# Reshaping a minibinder against 5-formyltetrahydrofolate cyclo-ligase

The starting design is a 78-residue helical minibinder, modelled against 5-formyltetrahydrofolate cyclo-ligase from Kallipyga. All structures and binding outcomes here are computational estimates, and none has been measured.

Target sequence: MTKRQRKIMRGKKLYLAKKETRKTVRAKAETIPPSYYKETGRAMTRLIRDWPGFRDARSVMAFMPIKGEVDILPMVDLILDSGKTLYLPRVDSAKEGIMSAVEVASLDDLVSGTWGIREPARDKPAAPHRAIDLVIVPCLAASRDGLRMGKGGGFYDRFMKGYRGQTILLCPEAFILDQVPMGYFDIAYTYVLTEEGIYKEGEKIV

Starting binder: MEKYSEEEKEFLRYAKAVFKKMVKKAKERGLEEAYEESKEVLEFVKEVLEAAENGGEKTDSLFQFRLYVFNYKVVFGD

Modelled complex:
């Protein structure tokens, strides 16, 4: 097992390192053909199906893919087709980076939300964290040992505080980094899913 | 480019006060890593606030400061 190594950065240096990393990753993303995101989404769906964290979960929070993200619509369909409860994020405050998990029975029930992303209607109740057995976490980039770079809004950073259930961080191989700038408050994830496998604390287990 | 609004400057002043409390509480509780983090974030917000008060260009650092304020509340219960 690879020992988790991270360079703790603070304050302005952390801010600048994250900004530069996002810039580099986004530039690389512009060179990635759209088919890659569809292919990786299908591969990740096949891999997650038999993973105990997914198989045993009765409820799963996923996300709606946007341009430049892995296309996990097959995985969302798998959740619904398996008879699991599906939760999707709804943005409560874009300014503050606050979102809720909302139960979704059909993707036909989604409405246009923040940045045009399909999301649950505002009149639907938010689920408590304890209702969610598994959170599938998106990223801009990650390390195999679970260090995450988000898109910069802090939505999952805030949401995941106080969540005590199972997680899996999704990251295409194209966006796996050896090092991710991390501060004191940043969350590290135990499981990472790429199109090549599932990693637990950096060790491939599938 | 875009300048900081008065509401955003008010937030930066609030964040500065929060980070000063974070430095003090982290030191009092012997939380060395939180103390070092809070000192660096305090110096960073001071720099940004000074620039904002002098008509400097807005950066995307506000999201980071909002997240630091959130993390302070989680760790220190304030």
């Amino acid at each position: 097992m690879t020992k988790r190594q991270r360079k703790i950065m603070r304050g302005k240096k952390l801010y600048l390192a994250k900004k530069e990393t996002r810039k580099t990753v986004r530039a690389k993303a512009e060179t990635i053909p759209p088919s890659y995101y569809k292919e990786t989404g299908r591969a990740m769906t096949r891999l997650i199906r038999d993973w105990p964290g997914f198989r045993d979960a009765r409820s799963v929070m996923a996300f709606m893919p946007i341009k430049g993200e892995v296309d996990i619509l097959p995985m969302v369909d798998l959740i619904l087709d398996s008879g699991k409860t599906l939760y999707l994020p709804r943005v409560d405050s874009a300014k503050e980076g606050i979102m809720s998990a909302v139960e979704v029975a059909s993707l036909d029930d989604l409405v246009s939300g923040t940045w045009g992303i399909r999301e649950p209607a505002r009149d639907k109740p938010a689920a408590p964290h304890r209702a969610i057995d598994l959170v599938i976490v998106p990223c801009l980039a990650a390390s195999r040992d679970g260090l995450r770079m988000g898109k910069g809004g802090g939505f999952y950073d805030r949401f995941m505080k106080g969540y005590r259930g199972q997680t899996i961080l999704l990251c295409p191989e194209a966006f796996i980094l050896d090092q991710v700038p991390m501060g004191y408050f940043d969350i590290a994830y135990t499981y990472v899913l790429t199109e090549e496998g599932i990693y637990k604390e950096g060790e491939k287990i599938v | 480019m875009e300048k900081y609004s008065e509401e955003e400057k008010e937030f930066l002043r609030y964040a500065k006060a929060v980070f000063k409390k974070m430095v003090k509480k982290a030191k009092e509780r012997g939380l060395e890593e939180a103390y070092e983090e809070s000192k660096e974030v305090l110096e960073f917000v001071k720099e940004v606030l000074e620039a904002a008060e002098n008509g400097g260009e807005k950066t995307d650092s506000l999201f980071q400061f909002r997240l630091y304020v959130f993390n302070y509340k989680v760790v220190f219960g304030d």

The binder's second helix lays Glu33, Glu36, Glu37 and Glu40 around the target's Arg10, with Phe44 and Glu47 farther along, against the target's Lys12. The following loop meets the target's Tyr15. The third helix reaches the target's Lys95, Glu96, Asp157, Arg158 and Lys161, and all three helices touch the target's Phe185.

Each round makes one or two replacements in the baseline, the best binder so far, and is judged against it.

## Valine 41 to glutamine, phenylalanine 44 to leucine

What happens when the second helix gains an amide and gives up a ring? Predicted affinity decreases sharply. In the starting binder, Phe44 rests against the target's Gly11, Lys12 and Tyr15, while Val41 only grazes Gly11. The variant cannot be placed reliably on the target. Losing the broad aromatic surface could be responsible, but so could adding the polar glutamine.

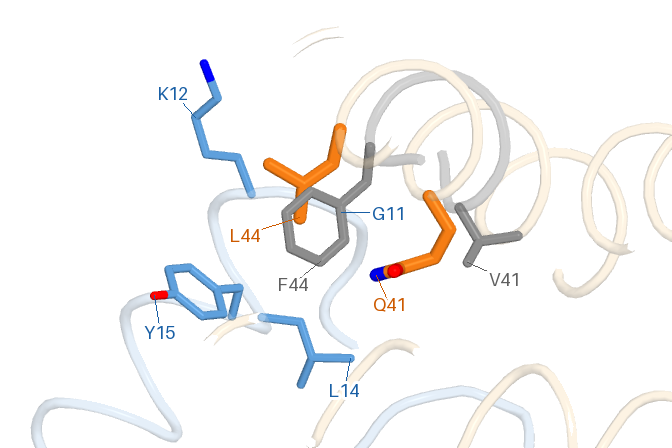
Valine 41 to glutamine and phenylalanine 44 to leucine near the target's Gly11, Lys12 and Tyr15, with old side chains gray, new ones orange and target residues blue. The close-ups each come from a single predicted structure, whose polar contacts are dashed; the text goes by what most predictions agree on, which may be fewer bonds.

## Asparagine 71 to aspartate, valine 75 to leucine

How does the third helix take an added charge and a longer hydrophobic side chain? The pair is predicted to improve binding and becomes the baseline. Both binder positions touch the target's Phe185 before and after, and Asp71 adds a salt bridge to the target's Lys161. Either the charge pairing or a snugger fit of leucine against the ring could supply the gain.

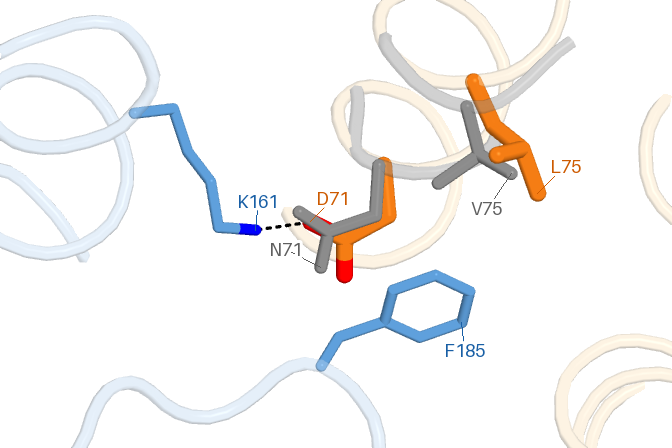
Asparagine 71 to aspartate and valine 75 to leucine, with the target's Lys161 and Phe185.

## Glutamate 33 to tryptophan, phenylalanine 70 to glutamine

What if one helix gains an aromatic ring while another loses one? This variant is expected to be a much weaker binder, and its position on the target is uncertain. In the baseline, Glu33 forms a salt bridge with the target's Arg10 and touches Tyr184, while the binder's Phe70 lies against the target's Arg158 and Lys161. Tryptophan cannot pair charges, and glutamine offers less nonpolar surface, so either may be at fault.

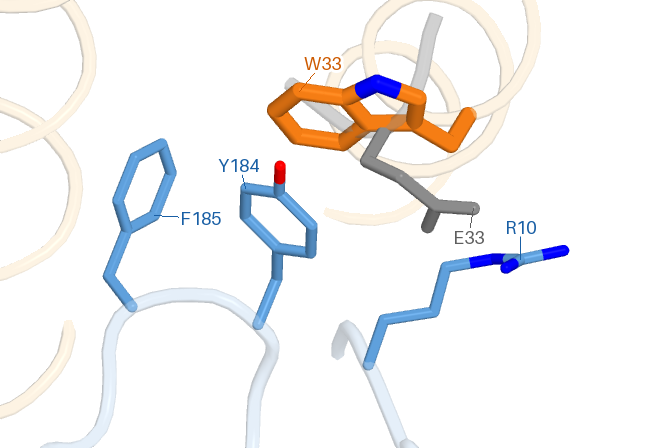
Glutamate 33 to tryptophan, with the target's Arg10, Tyr184 and Phe185.

## Glutamate 36 to proline

What does proline do in the second helix? It is predicted to be strongly deleterious, leaving no dependable model of the complex. The binder's Glu36 normally lies against the target's Arg10. Proline removes a negative charge there and, lacking a backbone amide hydrogen, may also distort the helix.

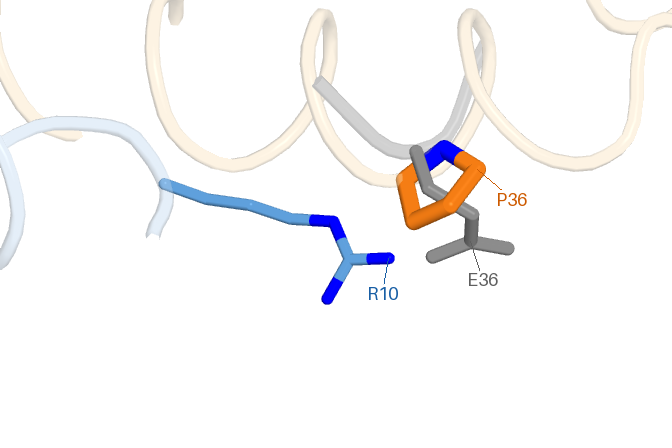
Glutamate 36 to proline, with the target's Arg10.

## Glutamate 36 to glutamine, glutamine 64 to aspartate

And if a negative charge moves from the second helix to the third? Predicted affinity decreases steeply, and the binder shifts. Gln36 only brushes the target's Arg10. Binder position 64, formerly just within reach of the target's Lys18, now meets Tyr15 and Lys19 and forms a salt bridge with Arg26.

Elsewhere, the binder's Phe65 gains the target's Tyr15, but its Glu7, Met22 and Glu47 lose contacts with the target's Lys95, Phe185 and Lys12, respectively. The new contacts apparently cannot offset the losses, though which replacement drives the shift is unclear.

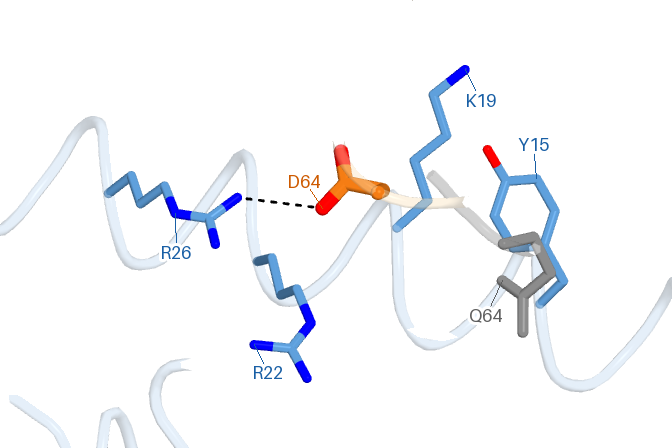
Glutamine 64 to aspartate, with the old binder laid onto the new pose beside the target's Tyr15, Lys19, Arg22 and Arg26.

## Arginine 66 to lysine, leucine 67 to aspartate

How do these neighbors in the third helix respond? Together the replacements are predicted to impair binding severely. The binder's Arg66 had a salt bridge to the target's Glu96 and a backbone hydrogen bond with Arg158, despite lying near the positive Lys95. Lys66 only hydrogen-bonds to the backbone of Lys95. The binder's Leu67 nestled against the target's Asp157 and Arg158, whereas Asp67 pairs with the arginine but faces a like charge in Asp157. Repulsion and lost contacts may both contribute.

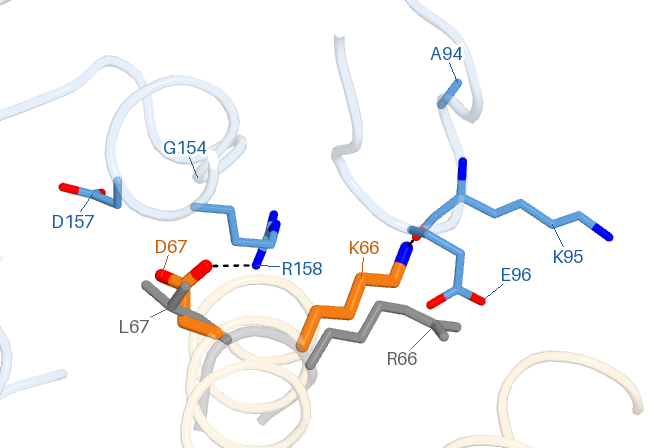
Arginine 66 to lysine and leucine 67 to aspartate, with the target's Lys95, Glu96, Asp157 and Arg158.

## Aspartate 71 to valine

What comes of making position 71 hydrophobic? The expected result is a far weaker binder, with no reliable placement. Valine cannot reproduce the salt bridge from the binder's Asp71 to the target's Lys161. Yet the starting design docks with uncharged asparagine here, so lost polarity or valine's branched shape may matter more than charge.

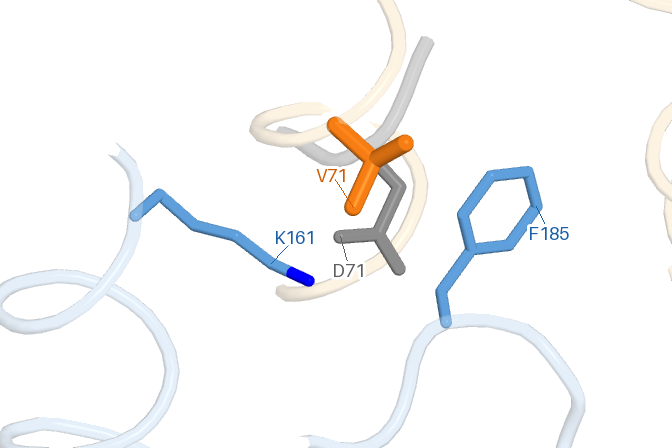
Aspartate 71 to valine, with the target's Lys161 and Phe185.

## Leucine 75 to tryptophan

How does the largest side chain fare at position 75? Predicted affinity decreases greatly. The binder's Trp75 touches the target's Phe185 just as leucine does, so the contacts do not explain the drop. The double ring may simply be too bulky.

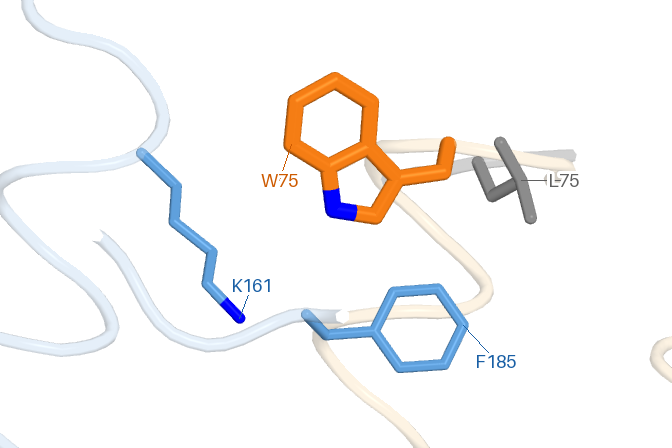
Leucine 75 to tryptophan, with the target's Lys161 and Phe185.

## Aspartate 60 to glutamate, phenylalanine 63 to tyrosine

Do two conservative replacements make a difference? They are predicted to impair binding. The binder's Asp60 lies against the target's Tyr15 and hydrogen-bonds to it, while Glu60 makes only a backbone hydrogen bond. Binder position 63 moves its contact from the target's Gly153 to Gly152 and gains a hydrogen bond to Arg22. That extra bond brings no net benefit, and the cost cannot be assigned to either replacement.

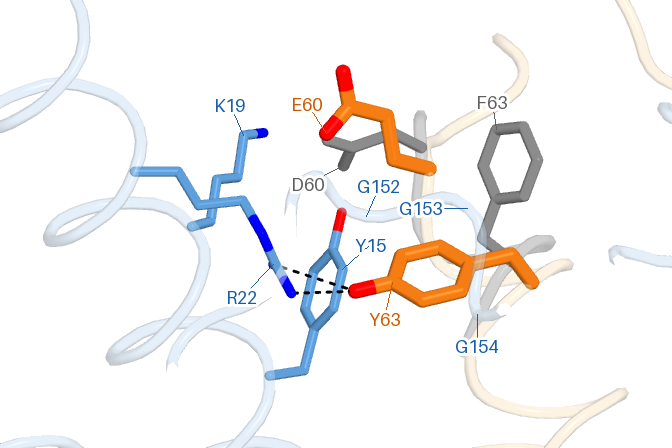
Aspartate 60 to glutamate and phenylalanine 63 to tyrosine, with the target's Tyr15, Arg22, Gly152 and Gly153.

## Glutamine 64 to phenylalanine

What does an aromatic ring do at position 64? Predicted affinity increases, and this variant becomes the baseline. Where glutamine only skims the target's Lys18, the binder's Phe64 settles against the target's Gly11, Leu14 and Tyr15. The ring probably helps by covering this largely nonpolar patch.

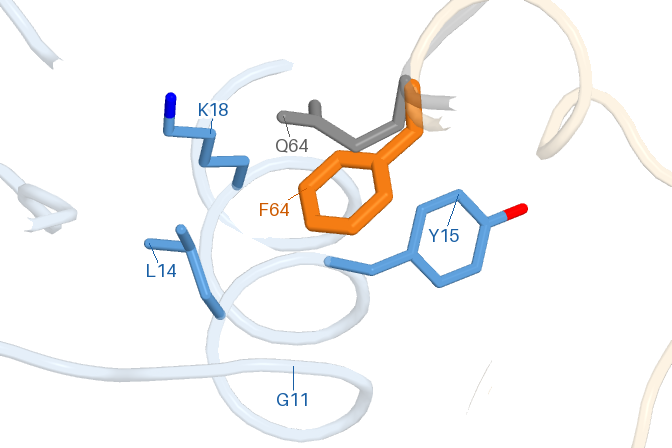
Glutamine 64 to phenylalanine, with the target's Gly11, Leu14, Tyr15 and Lys18.

## Aspartate 71 to serine

What about a small, uncharged polar residue at position 71? Serine is predicted to be neutral, so aspartate stays. The binder's Ser71 still touches the target's Phe185 but loses the salt bridge to Lys161. Nearby, the binder's Ala34 and Tyr72 gain contacts, Met22 leaves Phe185, and Glu37 loses both Phe185 and its salt bridge to the target's Arg10. Set beside valine, this suggests that a compact polar side chain matters more than the bridge to Lys161.

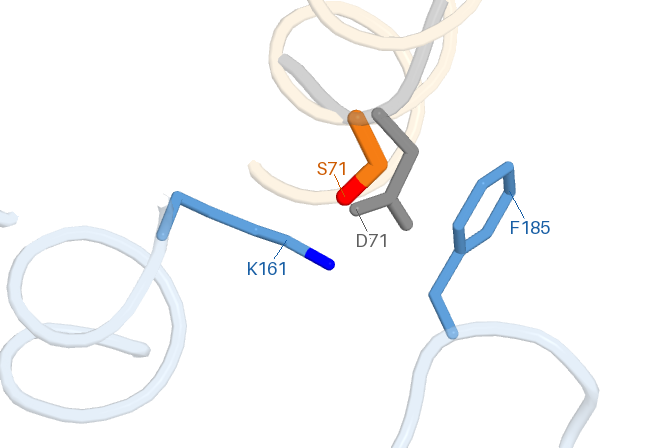
Aspartate 71 to serine, with the target's Lys161 and Phe185.

## Threonine 59 to isoleucine, phenylalanine 63 to asparagine

What if the loop becomes more hydrophobic and the third helix less so? The pair is predicted to be beneficial and is carried forward. The binder's Ile59 rests on the target's Tyr15, which threonine hardly reached. Asn63 largely withdraws from the target's Gly152 to Gly154, where phenylalanine sat.

The binder's Glu37 also gains a hydrogen bond to the backbone of the target's Tyr184, and its Phe44 gains contact with the target's Gly11. Meanwhile its Arg66 loses the bridge to the target's Glu96, and its Asp60 holds Tyr15 only by a backbone hydrogen bond. Better coverage of Tyr15 is a plausible cause, but neither replacement is tested alone.

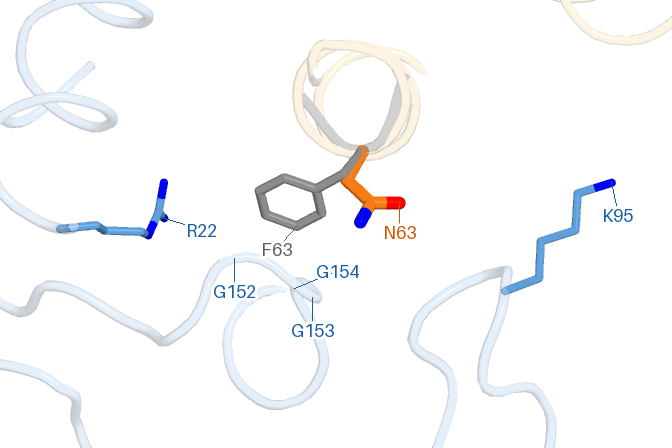
Phenylalanine 63 to asparagine, with the target's Lys95, Gly152, Gly153 and Gly154.

## Asparagine 63 to proline

How does proline behave in the third helix? Predicted affinity is essentially unchanged, and asparagine is kept. The binder's Asn63 has only glancing contact with the target's Lys95, Gly152 and Gly153, and Pro63 is similarly loose near Gly152 and Arg158. The position lies near the start of its helix, where proline is often tolerated.

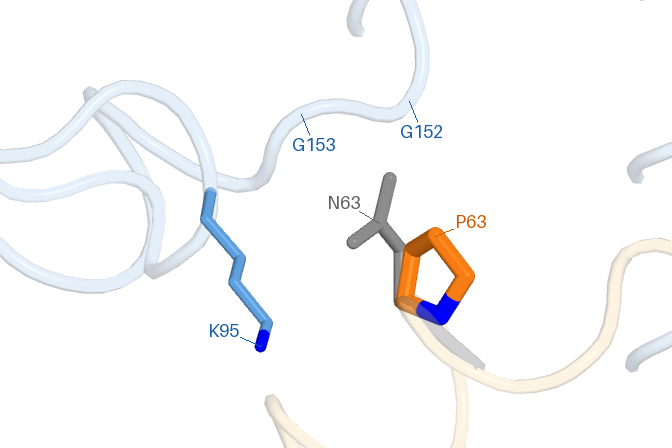
Asparagine 63 to proline, with the target's Lys95, Gly152 and Gly153.

## Glutamate 47 to serine, leucine 75 to phenylalanine

What follows from shrinking one side chain and enlarging another? The combination is predicted to be neutral and is not adopted. The binder's Ser47 gives up glutamate's salt bridge to the target's Lys12, while Phe75 keeps the target's Phe185 and also reaches Lys161. Elsewhere, the binder's Ala34 gains the target's Tyr184, and its Glu37 sits less closely against the target's Arg10. The effects may cancel, or both may be small.

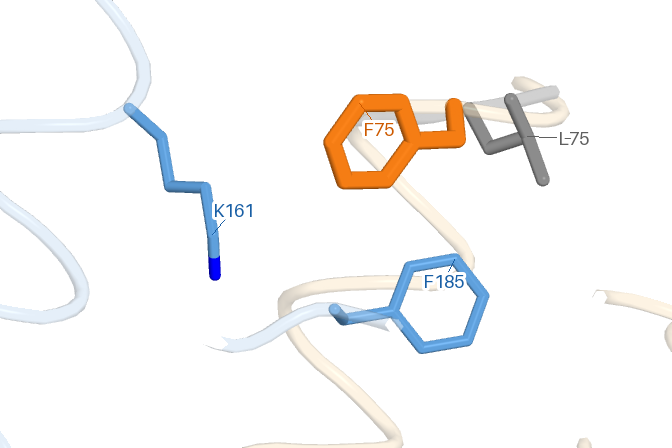
Leucine 75 to phenylalanine, with the target's Lys161 and Phe185.

## Glutamate 37 to aspartate, aspartate 71 to tryptophan

What happens when one acid is shortened and another becomes aromatic? This variant is expected to be a much weaker binder, and its docking is unresolved. The binder's Glu37 normally forms a salt bridge with the target's Arg10, touches Gly183 through Phe185 and hydrogen-bonds to the Tyr184 backbone. Aspartate may be too short for all this. Tryptophan also removes Asp71's bridge to the target's Lys161 and puts bulk where compact polar residues have served, so either could explain the loss.

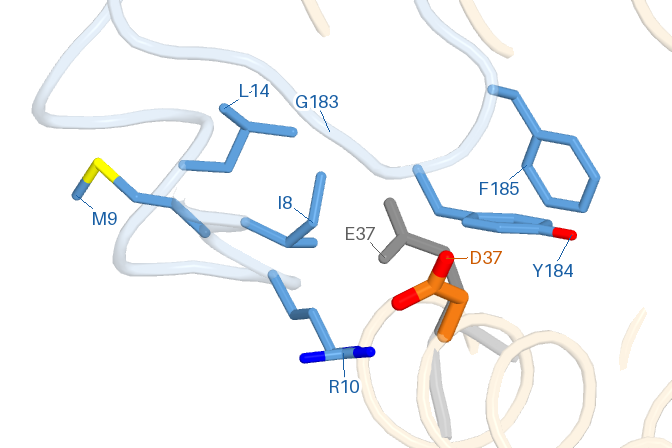
Glutamate 37 to aspartate, with the variant laid onto the earlier pose beside the target's Arg10, Gly183, Tyr184 and Phe185.

## Phenylalanine 64 to tryptophan

What does a larger ring system do at position 64? It is predicted to impair binding, so phenylalanine remains. The binder's Trp64 covers the target's Leu14 and Tyr15, as Phe64 does in the baseline, and also reaches Gly11. However, the binder's Phe44 loses Gly11, and its Glu37 loses the hydrogen bond to the target's Tyr184. The added bulk may nudge the second helix away.

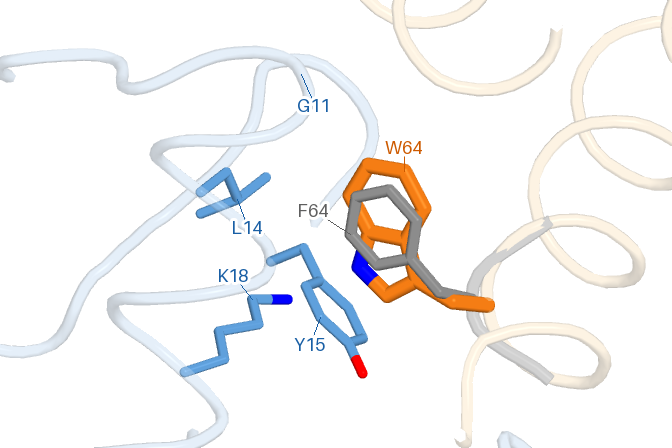
Phenylalanine 64 to tryptophan, with the target's Gly11, Leu14, Tyr15 and Lys18.

## The resulting design and what the predictions favor

The best design carries threonine 59 to isoleucine, phenylalanine 63 to asparagine, glutamine 64 to phenylalanine, asparagine 71 to aspartate and valine 75 to leucine. Its interface is confidently modelled, and it is expected to be a far stronger binder than the starting design.

Final binder: MEKYSEEEKEFLRYAKAVFKKMVKKAKERGLEEAYEESKEVLEFVKEVLEAAENGGEKIDSLNFFRLYVFDYKVLFGD

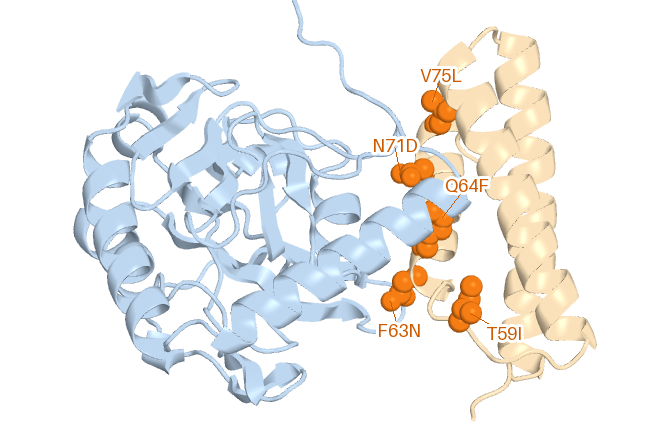
The whole final complex, with the target pale blue, the binder pale orange and side chains that differ from the start as orange spheres.

The predictions favor nonpolar cover for the target's Gly11, Leu14 and Tyr15, supplied by the binder's Phe44, Ile59 and Phe64. Phenylalanine at 64 has the clearest support, outperforming both glutamine and tryptophan. Around the target's Arg10, they favor keeping the binder's glutamates 33, 36 and 37, although most of that evidence comes from paired replacements.

Beside the target's Phe185, binder position 71 suits a compact polar residue such as aspartate or serine, and position 75 a medium-sized hydrophobic one such as leucine. The binder's Arg66, Leu67 and Phe70 are best retained along the target's Lys95, Asp157, Arg158 and Lys161, while position 63 needs little contact.

The predictions argue against proline at binder position 36, valine at 71 and tryptophan at 64 or 75, and they caution against gaining a salt bridge at the expense of the surrounding fit.